Shaping a minibinder against a Comamonas DUF3168 protein

How does a small protein grip a surface made mostly of proline-rich loop? This site on the DUF3168 domain-containing protein from Comamonas pairs such a loop with the side of a helix. Its nonpolar side chains sit among charges and exposed backbone groups, so a binder must cover the greasy parts while compensating polar atoms for the water they lose.

The target sequence was: MTLSQIKALLESKLIAMPGVLPTAFENVPFKPPDGPYQACYHLVNSPVDLGIEGTLTEERGILQITLRYPEGKGRQVTDAMADQIKQHFKAAQIIPGPGFRIELNKTPSVSSGMPDEGRWTVPVSISWEAYPT

The starting design, an 89-residue minibinder, was: SREAEELEEIAEEVVRLYREGRLSARLPLRRVGSRMVAVALSRSGDRLYLTVVDDRGPVQQQFPASGLSEEQARELARAVIERIAAALQ

Predicted complex (target, then binder):
């Protein structure tokens, strides 16, 4: 398994979500719309020493989806979208890959919203773990 | 060929979704040849976005959302075909 394969599978799952917002991907040209959109970031953790070095390797990270809504419209619209993302990436799912699997073992977390550059922003973090099969 | 027919079906779905004027639409994740391909058409405010993801990651095109012609809808379909065809090389 490679990090590139893991990222692509997570991105494919994201855009398969019903009602998915326009998404700004890492290093992909994106002109923001006047309306809502989201940003997609990969936060790959350094491997934690989980025992024996060598042949047993796991990767871990966070798929971060930051909602970016027009400010001044209250919290309900981002609460609703965050709930949809939490359901789409709910715990106890396996995303199969070639010679590996991605496990979603934790409920996605929603961080406090804050204003940023005329937007109401709400981060949603999706922890993932990948294992050879 | 079967792959060419699959690609044309995807392009036709993109054009149909666009003509329907939906705020957001997606095609089911599907296999084309040996690749899994995901496609989303999404609209927000003044812009429309066509996103294609395969094993090499996302590619995206964006258009003004208002006043698009049938020719521009065909451009969206062509972008899907070109992305998927490039993935098969």
């Amino acid at each position: 398994m490679t990090l590139s394969q893991i990222k692509a599978l997570l991105e494919s799952k994201l855009i398969a979500m019903p009602g998915v917002l326009p998404t700004a991907f890492e290093n992909v040209p994106f002109k923001p719309p006047d309306g809502p959109y989201q940003a997609c970031y990969h936060l790959v953790n350094s491997p934690v020493d989980l025992g024996i070095e060598g042949t047993l390797t796991e990767e871990r990270g966070i798929l971060q989806i930051t909602l970016r809504y027009p400010e001044g419209k209250g919290r309900q619209v981002t609460d609703a979208m965050a709930d949809q993302i939490k359901q789409h990436f709910k715990a106890a799912q396996i995303i199969p890959g070639p010679g590996f699997r991605i496990e979603l073992n934790k409920t996605p977390s929603v961080s406090s919203g804050m204003p940023d550059e005329g937007r109401w922003t709400v981060p949603v973090s999706i922890s993932w773990e990948a294992y050879p099969t | 060929s079967r792959e060419a027919e699959e690609l044309e079906e995807i392009a036709e779905e993109v054009v149909r979704l666009y003509r329907e004027g939906r705020l957001s639409a997606r095609l089911p994740l599907r296999r084309v040849g040996s690749r899994m391909v995901a496609v989303a058409l999404s609209r927000s405010g003044d812009r429309l976005y066509l996103t294609v993801v395969d094993d090499r990651g996302p590619v995206q095109q964006q258009f003004p959302a208002s006043g698009l012609s049938e020719e521009q809808a065909r451009e969206l379909a062509r972008a899907v075909i070109e992305r998927i065809a490039a993935a098969l090389q």

All structures and binding outcomes here were computed, not measured. Each trial mutated the parent sequence, meaning the best binder so far, and "position" always refers to the binder.

Trial 1 changed R to W at position 26, G to W at position 57 and P to N at position 58. Predicted binding was greatly reduced. In the parent sequence, R26 had rested against target A16 and P18, P58 against target E11 and F25, and G57 had sat in a loop at the rim. The variant could not be placed reliably, so its contacts were unknown.

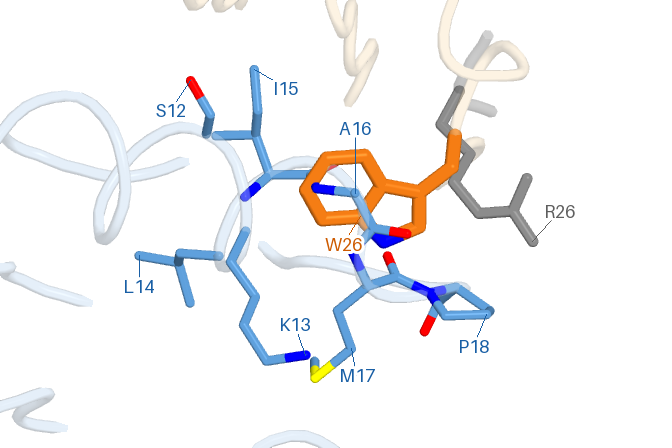
R to W at position 26 is overlaid on the parent's pose near target A16 and P18, with the old side chain gray, the new one orange and target residues blue. In every panel, a dashed line is a polar contact in that particular model; only those that persist from model to model count as bonds in the text.

Trial 2 changed A to L at position 38, D to H at position 55 and P to A at position 58. It ranked worse. The leucine, on strand 3, added target A16 to its contacts with S12 and I15, while the histidine only grazed the helix. Position 58 lost target E11, and binder S24 let go of target G19 and V20. These losses may have outweighed the new packing.

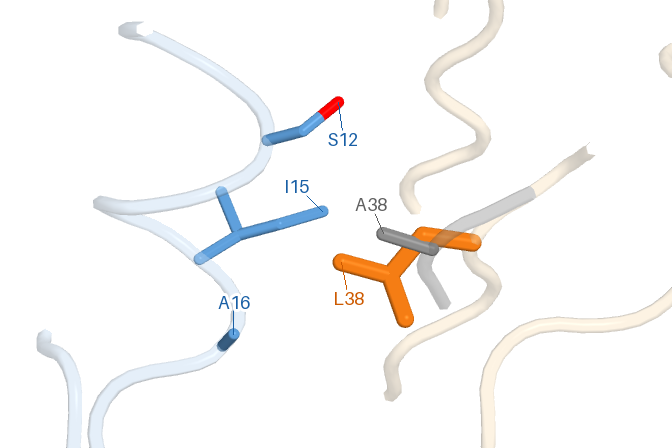
A to L at position 38 is shown with target S12, I15 and A16.

Trial 3 paired R to Y at position 47 with P to G at position 58, and computed binding went down sharply. The arginine had lain against target K31 and P33, and the proline against target E11 and F25. No dependable pose emerged. Flexible glycine may have loosened strand 5, though its effect could not be separated from the tyrosine's.

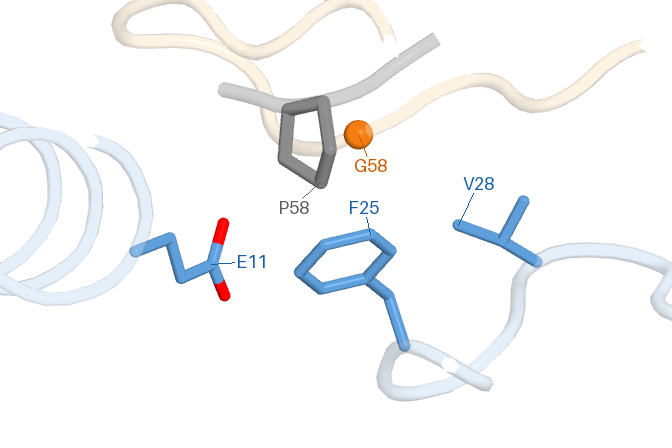
P to G at position 58 is shown with target E11, F25 and V28.

Trial 4 introduced S to D at position 24, R to E at position 26 and T to K at position 51. It came out far behind in the prediction. Position 24 lost its contacts, although E26 hydrogen-bonded to the backbone of target G19. The lysine kept target I15 but lost F25, and hydrogen bonds to target D34 and P36 disappeared. A charge plausibly suited the nonpolar surroundings of position 51 poorly.

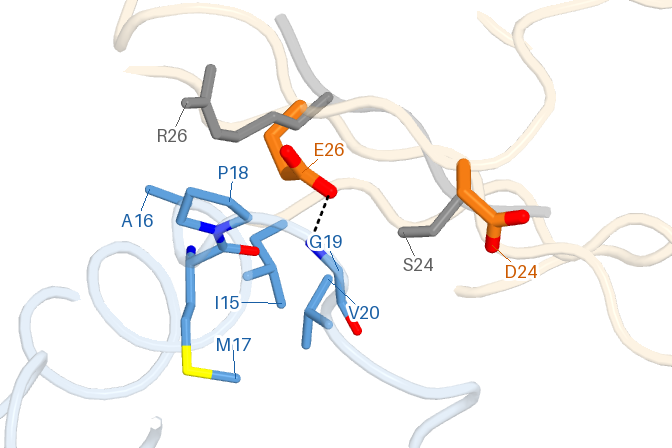
R to E at position 26 and S to D at position 24 appear beside target A16 through V20.

Trial 5 combined R to M at position 26, V to I at position 39 and S to D at position 42. Predicted affinity was much lower, and the binding geometry was uncertain. Binder V39 had hardly met the target, but R26 had hydrogen-bonded to the backbone of target A16 and S42 had touched target P22. Burying a carboxylate against that proline may have been costly.

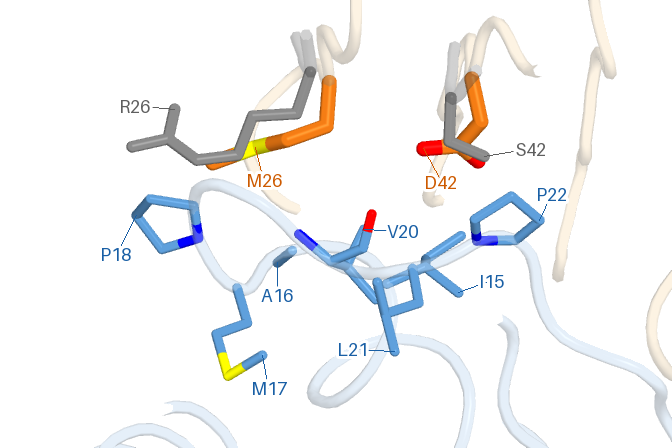
R to M at position 26 and S to D at position 42 appear with target A16, P18 and P22.

Trial 6 changed D to Y at position 46 and Q to W at position 60. The variant ranked far worse and had no trustworthy pose. The original residues had hydrogen-bonded to the target backbone at D34 and T23, respectively. The bulky rings may have been unable to replace those bonds.

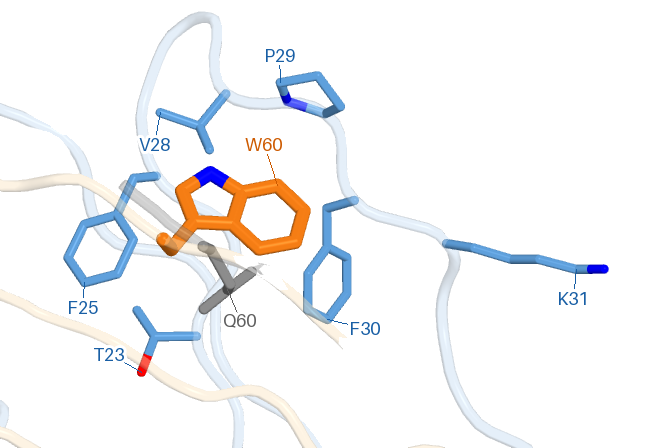
Q to W at position 60 is overlaid on the parent's pose near target T23, F25 and F30.

Trial 7 made two loop mutations, G to D at position 45 and D to T at position 55. Computed binding went down. Both positions gained contact, with target G35 and Q5, respectively. However, binder S24 lost its hydrogen bond to target V20, V53 traded target S12 for A8, and Q62 left target F30. Gains at the rim apparently did not repay the disturbance elsewhere.

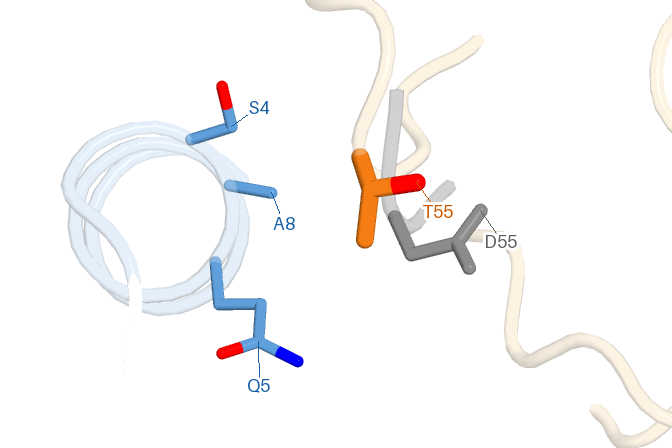
D to T at position 55 is shown with target S4, Q5 and A8.

Trial 8 changed S to E at position 42, R to F at position 43 and V to A at position 53. Predicted binding was severely reduced, with no reliable complex to inspect. Binder R43 had been peripheral, whereas V53 had fitted against target E11, S12 and I15. Trimming that valine or putting a charge beside target P22 could each have contributed.

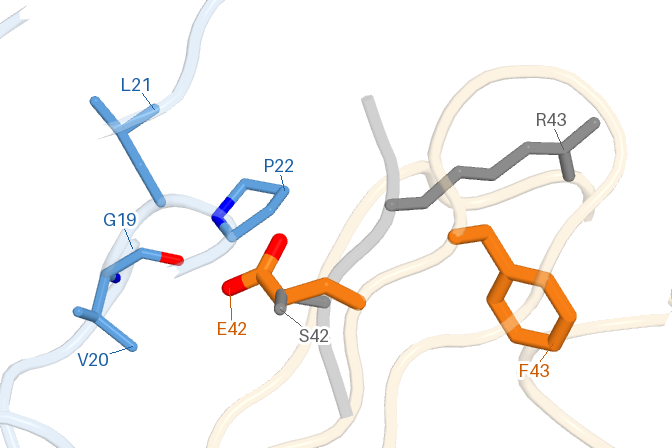
S to E at position 42 and R to F at position 43 appear beside target V20, L21 and P22.

Trial 9 combined A to Y at position 40, S to A at position 42 and Q to I at position 62. It ranked much worse, and its placement was unresolved. Tyrosine may have been too large where alanine had met target I15. Isoleucine also lacked the amide with which glutamine could bond to the backbone of target K31.

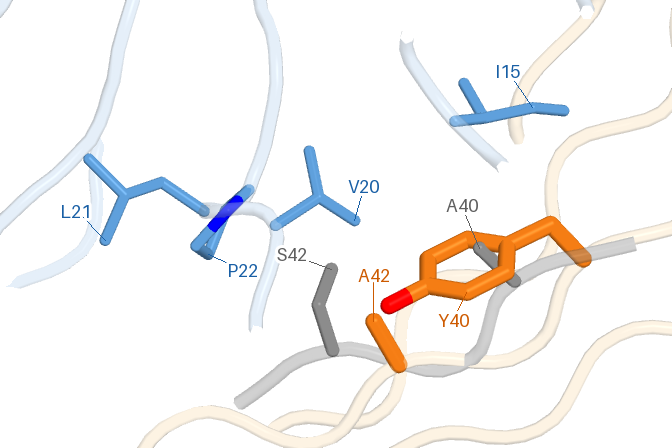
A to Y at position 40 and S to A at position 42 appear with target I15 and P22.

Trial 10 paired S to N at position 24 with R to A at position 43. It came out ahead in the prediction and became the parent sequence. Position 24 gave up target G19 and V20, position 43 still only brushed target P22, and the backbone of binder D46 gained a hydrogen bond to target D34. These contacts did not clearly explain the improvement.

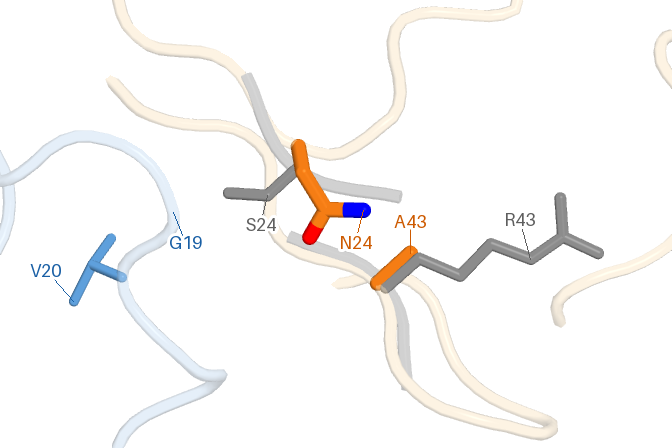
S to N at position 24 and R to A at position 43 appear with target G19 and V20.

Trial 11 changed R to Q at position 26, R to E at position 47 and D to S at position 54. Predicted affinity was higher, and all three mutations joined the parent sequence. The glutamine touched target M17 as well as A16, and binder Q60 gained target F25. Position 47 kept target P33 but lost K31 and a hydrogen bond to P32. Binder S54 stayed peripheral, while D46 lost both its bonds to target D34 and its closeness to that like charge. Less repulsion there and near target K31 may have helped, but no mutation was tested alone.

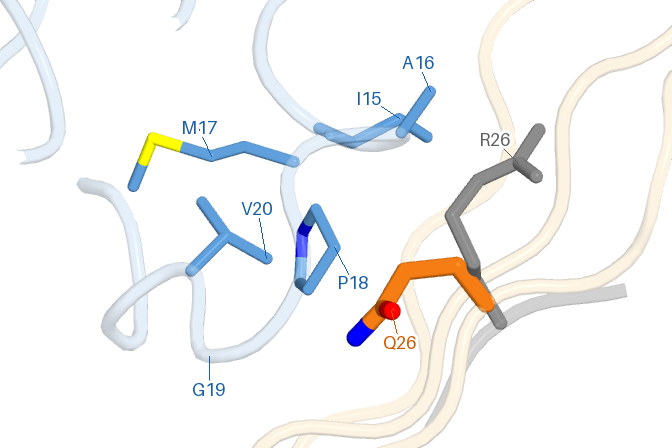
R to Q at position 26 is shown with target A16, M17 and P18.

Trial 12 changed Q to L at position 26 and T to R at position 51. Computed binding dropped steeply, leaving no credible pose. The glutamine had touched target A16 and M17, and the threonine target I15 and F25. As with the earlier lysine, a long, charged side chain may have fitted poorly at position 51.

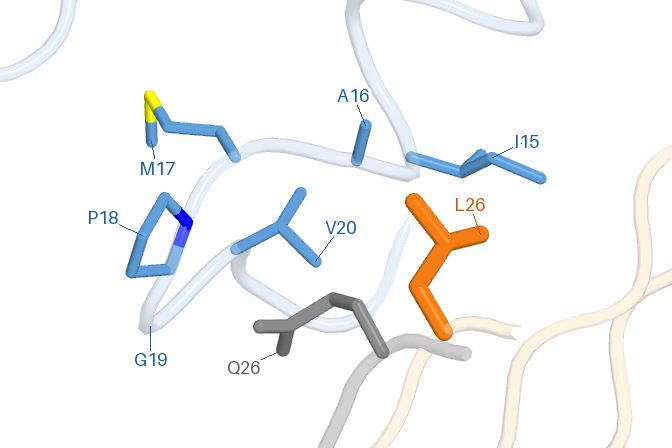
Q to L at position 26 is shown with target A16, M17 and P18.

Trial 13 introduced V to L at position 53 and P to W at position 58. The design fell far behind in the prediction and could not be positioned with confidence. Both original residues had touched target E11, with I15 and F25 alongside. Enlarging them together may have spoiled a close fit.

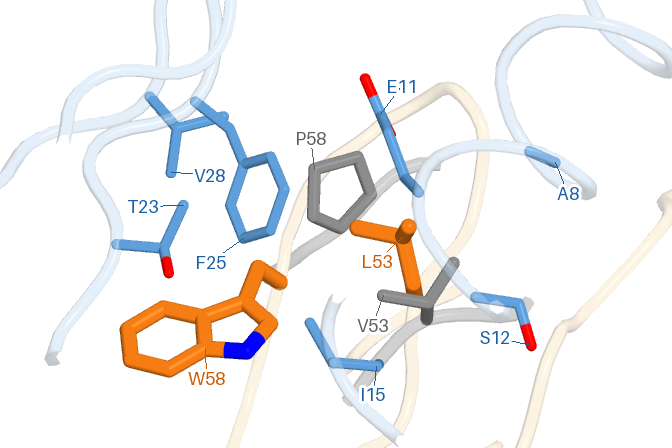
V to L at position 53 and P to W at position 58 appear with target E11, I15 and F25.

Trial 14 combined V to F at position 39, Y to F at position 49 and T to I at position 51. It ranked worse. Position 39 remained marginal, and I51 kept target I15 and F25. Binder F49 still met target P22, F30 and P33 but lost the hydrogen bond to the K31 backbone, suggesting that the tyrosine hydroxyl mattered. Binder A38 and Q60 also lost packing, which offered another explanation.

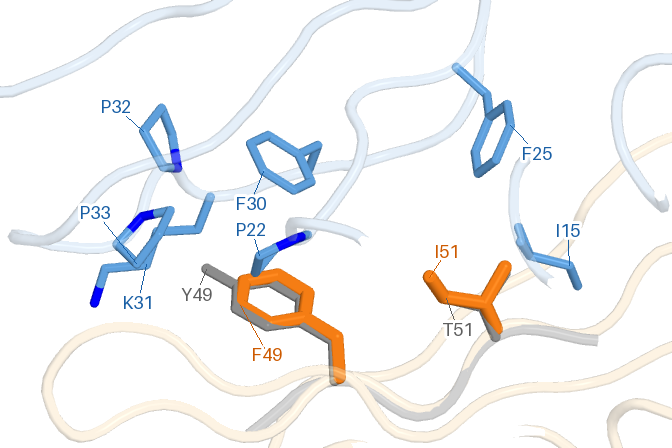
Y to F at position 49 and T to I at position 51 appear with target I15, F25, F30 and K31.

Trial 15 changed D to N at position 55 and Q to E at position 60. Predicted affinity was far lower, with no well-defined pose. Binder D55 had scarcely reached the target, while Q60 had touched target F25 and bonded to the T23 backbone. Glutamate is similar in shape but charged and unable to donate a side-chain hydrogen bond, which may explain the loss.

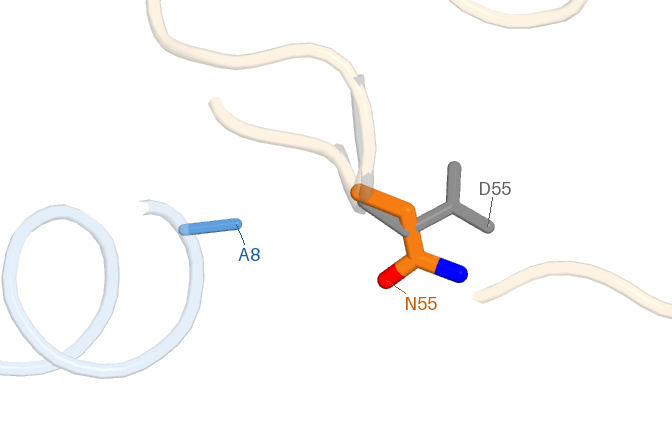
D to N at position 55 is overlaid on the parent's pose near target A8.

Trial 16 paired S to W at position 44 with Q to Y at position 62. Predicted binding was strongly reduced. The tryptophan touched target G35 and P36 but gave up P22, P33 and the serine's bond to the P36 backbone. The tyrosine stayed against target K31 without the glutamine's hydrogen bond, and binder S42 lost a bond to target V20. Aromatic bulk seemed a poor substitute for these polar links.

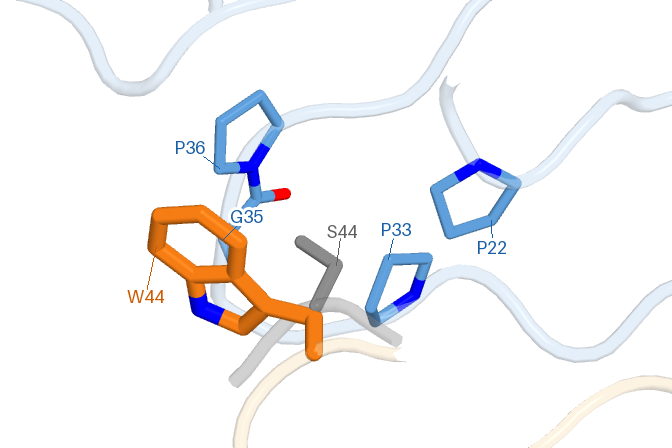
S to W at position 44 is shown with target P22, P33, G35 and P36.

Trial 17 changed Q to F at position 26, Y to V at position 49 and Q to M at position 60. It ranked far worse. The phenylalanine exchanged target M17 for I15. The valine reached only target P22, losing F30, P33 and the bond to K31. The methionine met target F25, V28 and F30 but made no bond to T23, and binder A38 left the helix. The new nonpolar contacts apparently could not replace the lost ring and hydrogen bonds.

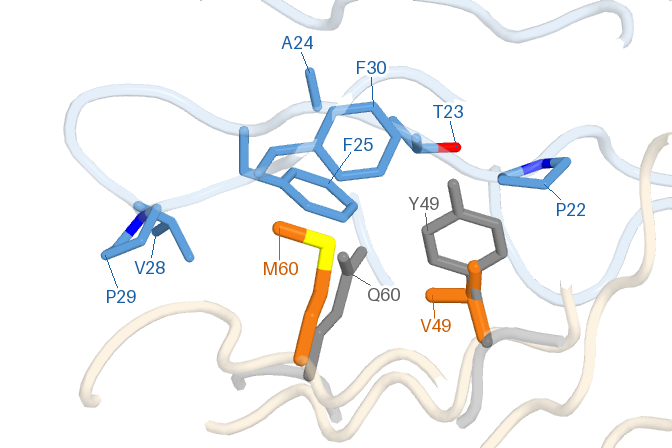
Q to M at position 60 and Y to V at position 49 appear with target P22, T23, F25 and F30.

The best design came from trial 11 and ranked far better than the start, with a confidently predicted interface. It carried S to N at position 24, R to Q at position 26, R to A at position 43, R to E at position 47 and D to S at position 54.

Its sequence was: SREAEELEEIAEEVVRLYREGRLNAQLPLRRVGSRMVAVALSASGDELYLTVVSDRGPVQQQFPASGLSEEQARELARAVIERIAAALQ

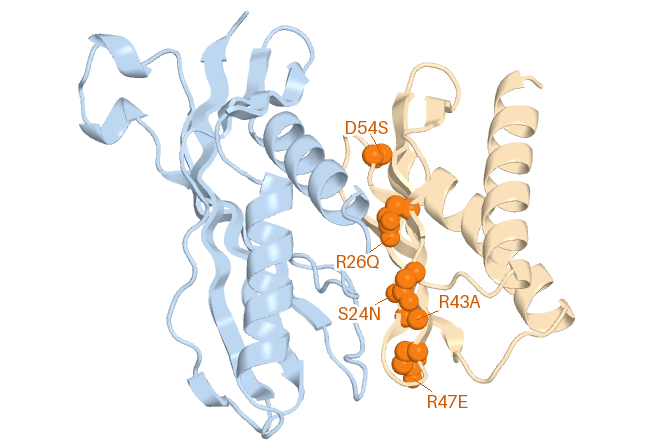
The final complex shows the target in pale blue and the binder in pale orange, with side chains that differ from the start as orange spheres.

Because mutations always came in groups, the preferences at single positions remained inferences. Against the target helix and F25, the predictions favored compact, uncharged side chains on binder strands 3 to 5: A38, A40, T51, V53 and P58. Along the target loop, they favored binder Y49, whose ring met target P22, F30 and P33 while its hydroxyl reached the backbone. Around it, the neutral polar binder residues S42, S44, Q60 and Q62 bonded to the target backbone at V20, P36, T23 and K31, respectively.

At the edges, the predictions favored a combination with glutamine at position 26, alanine at 43 and glutamate at 47 in place of arginines. They disfavored designs with charges at positions 42, 51 or 60, large rings at 40, 44 or 60, or any tested replacement for the proline at 58. Designs that traded the central hydrogen bonds to the target backbone for nonpolar bulk consistently came out behind in the prediction.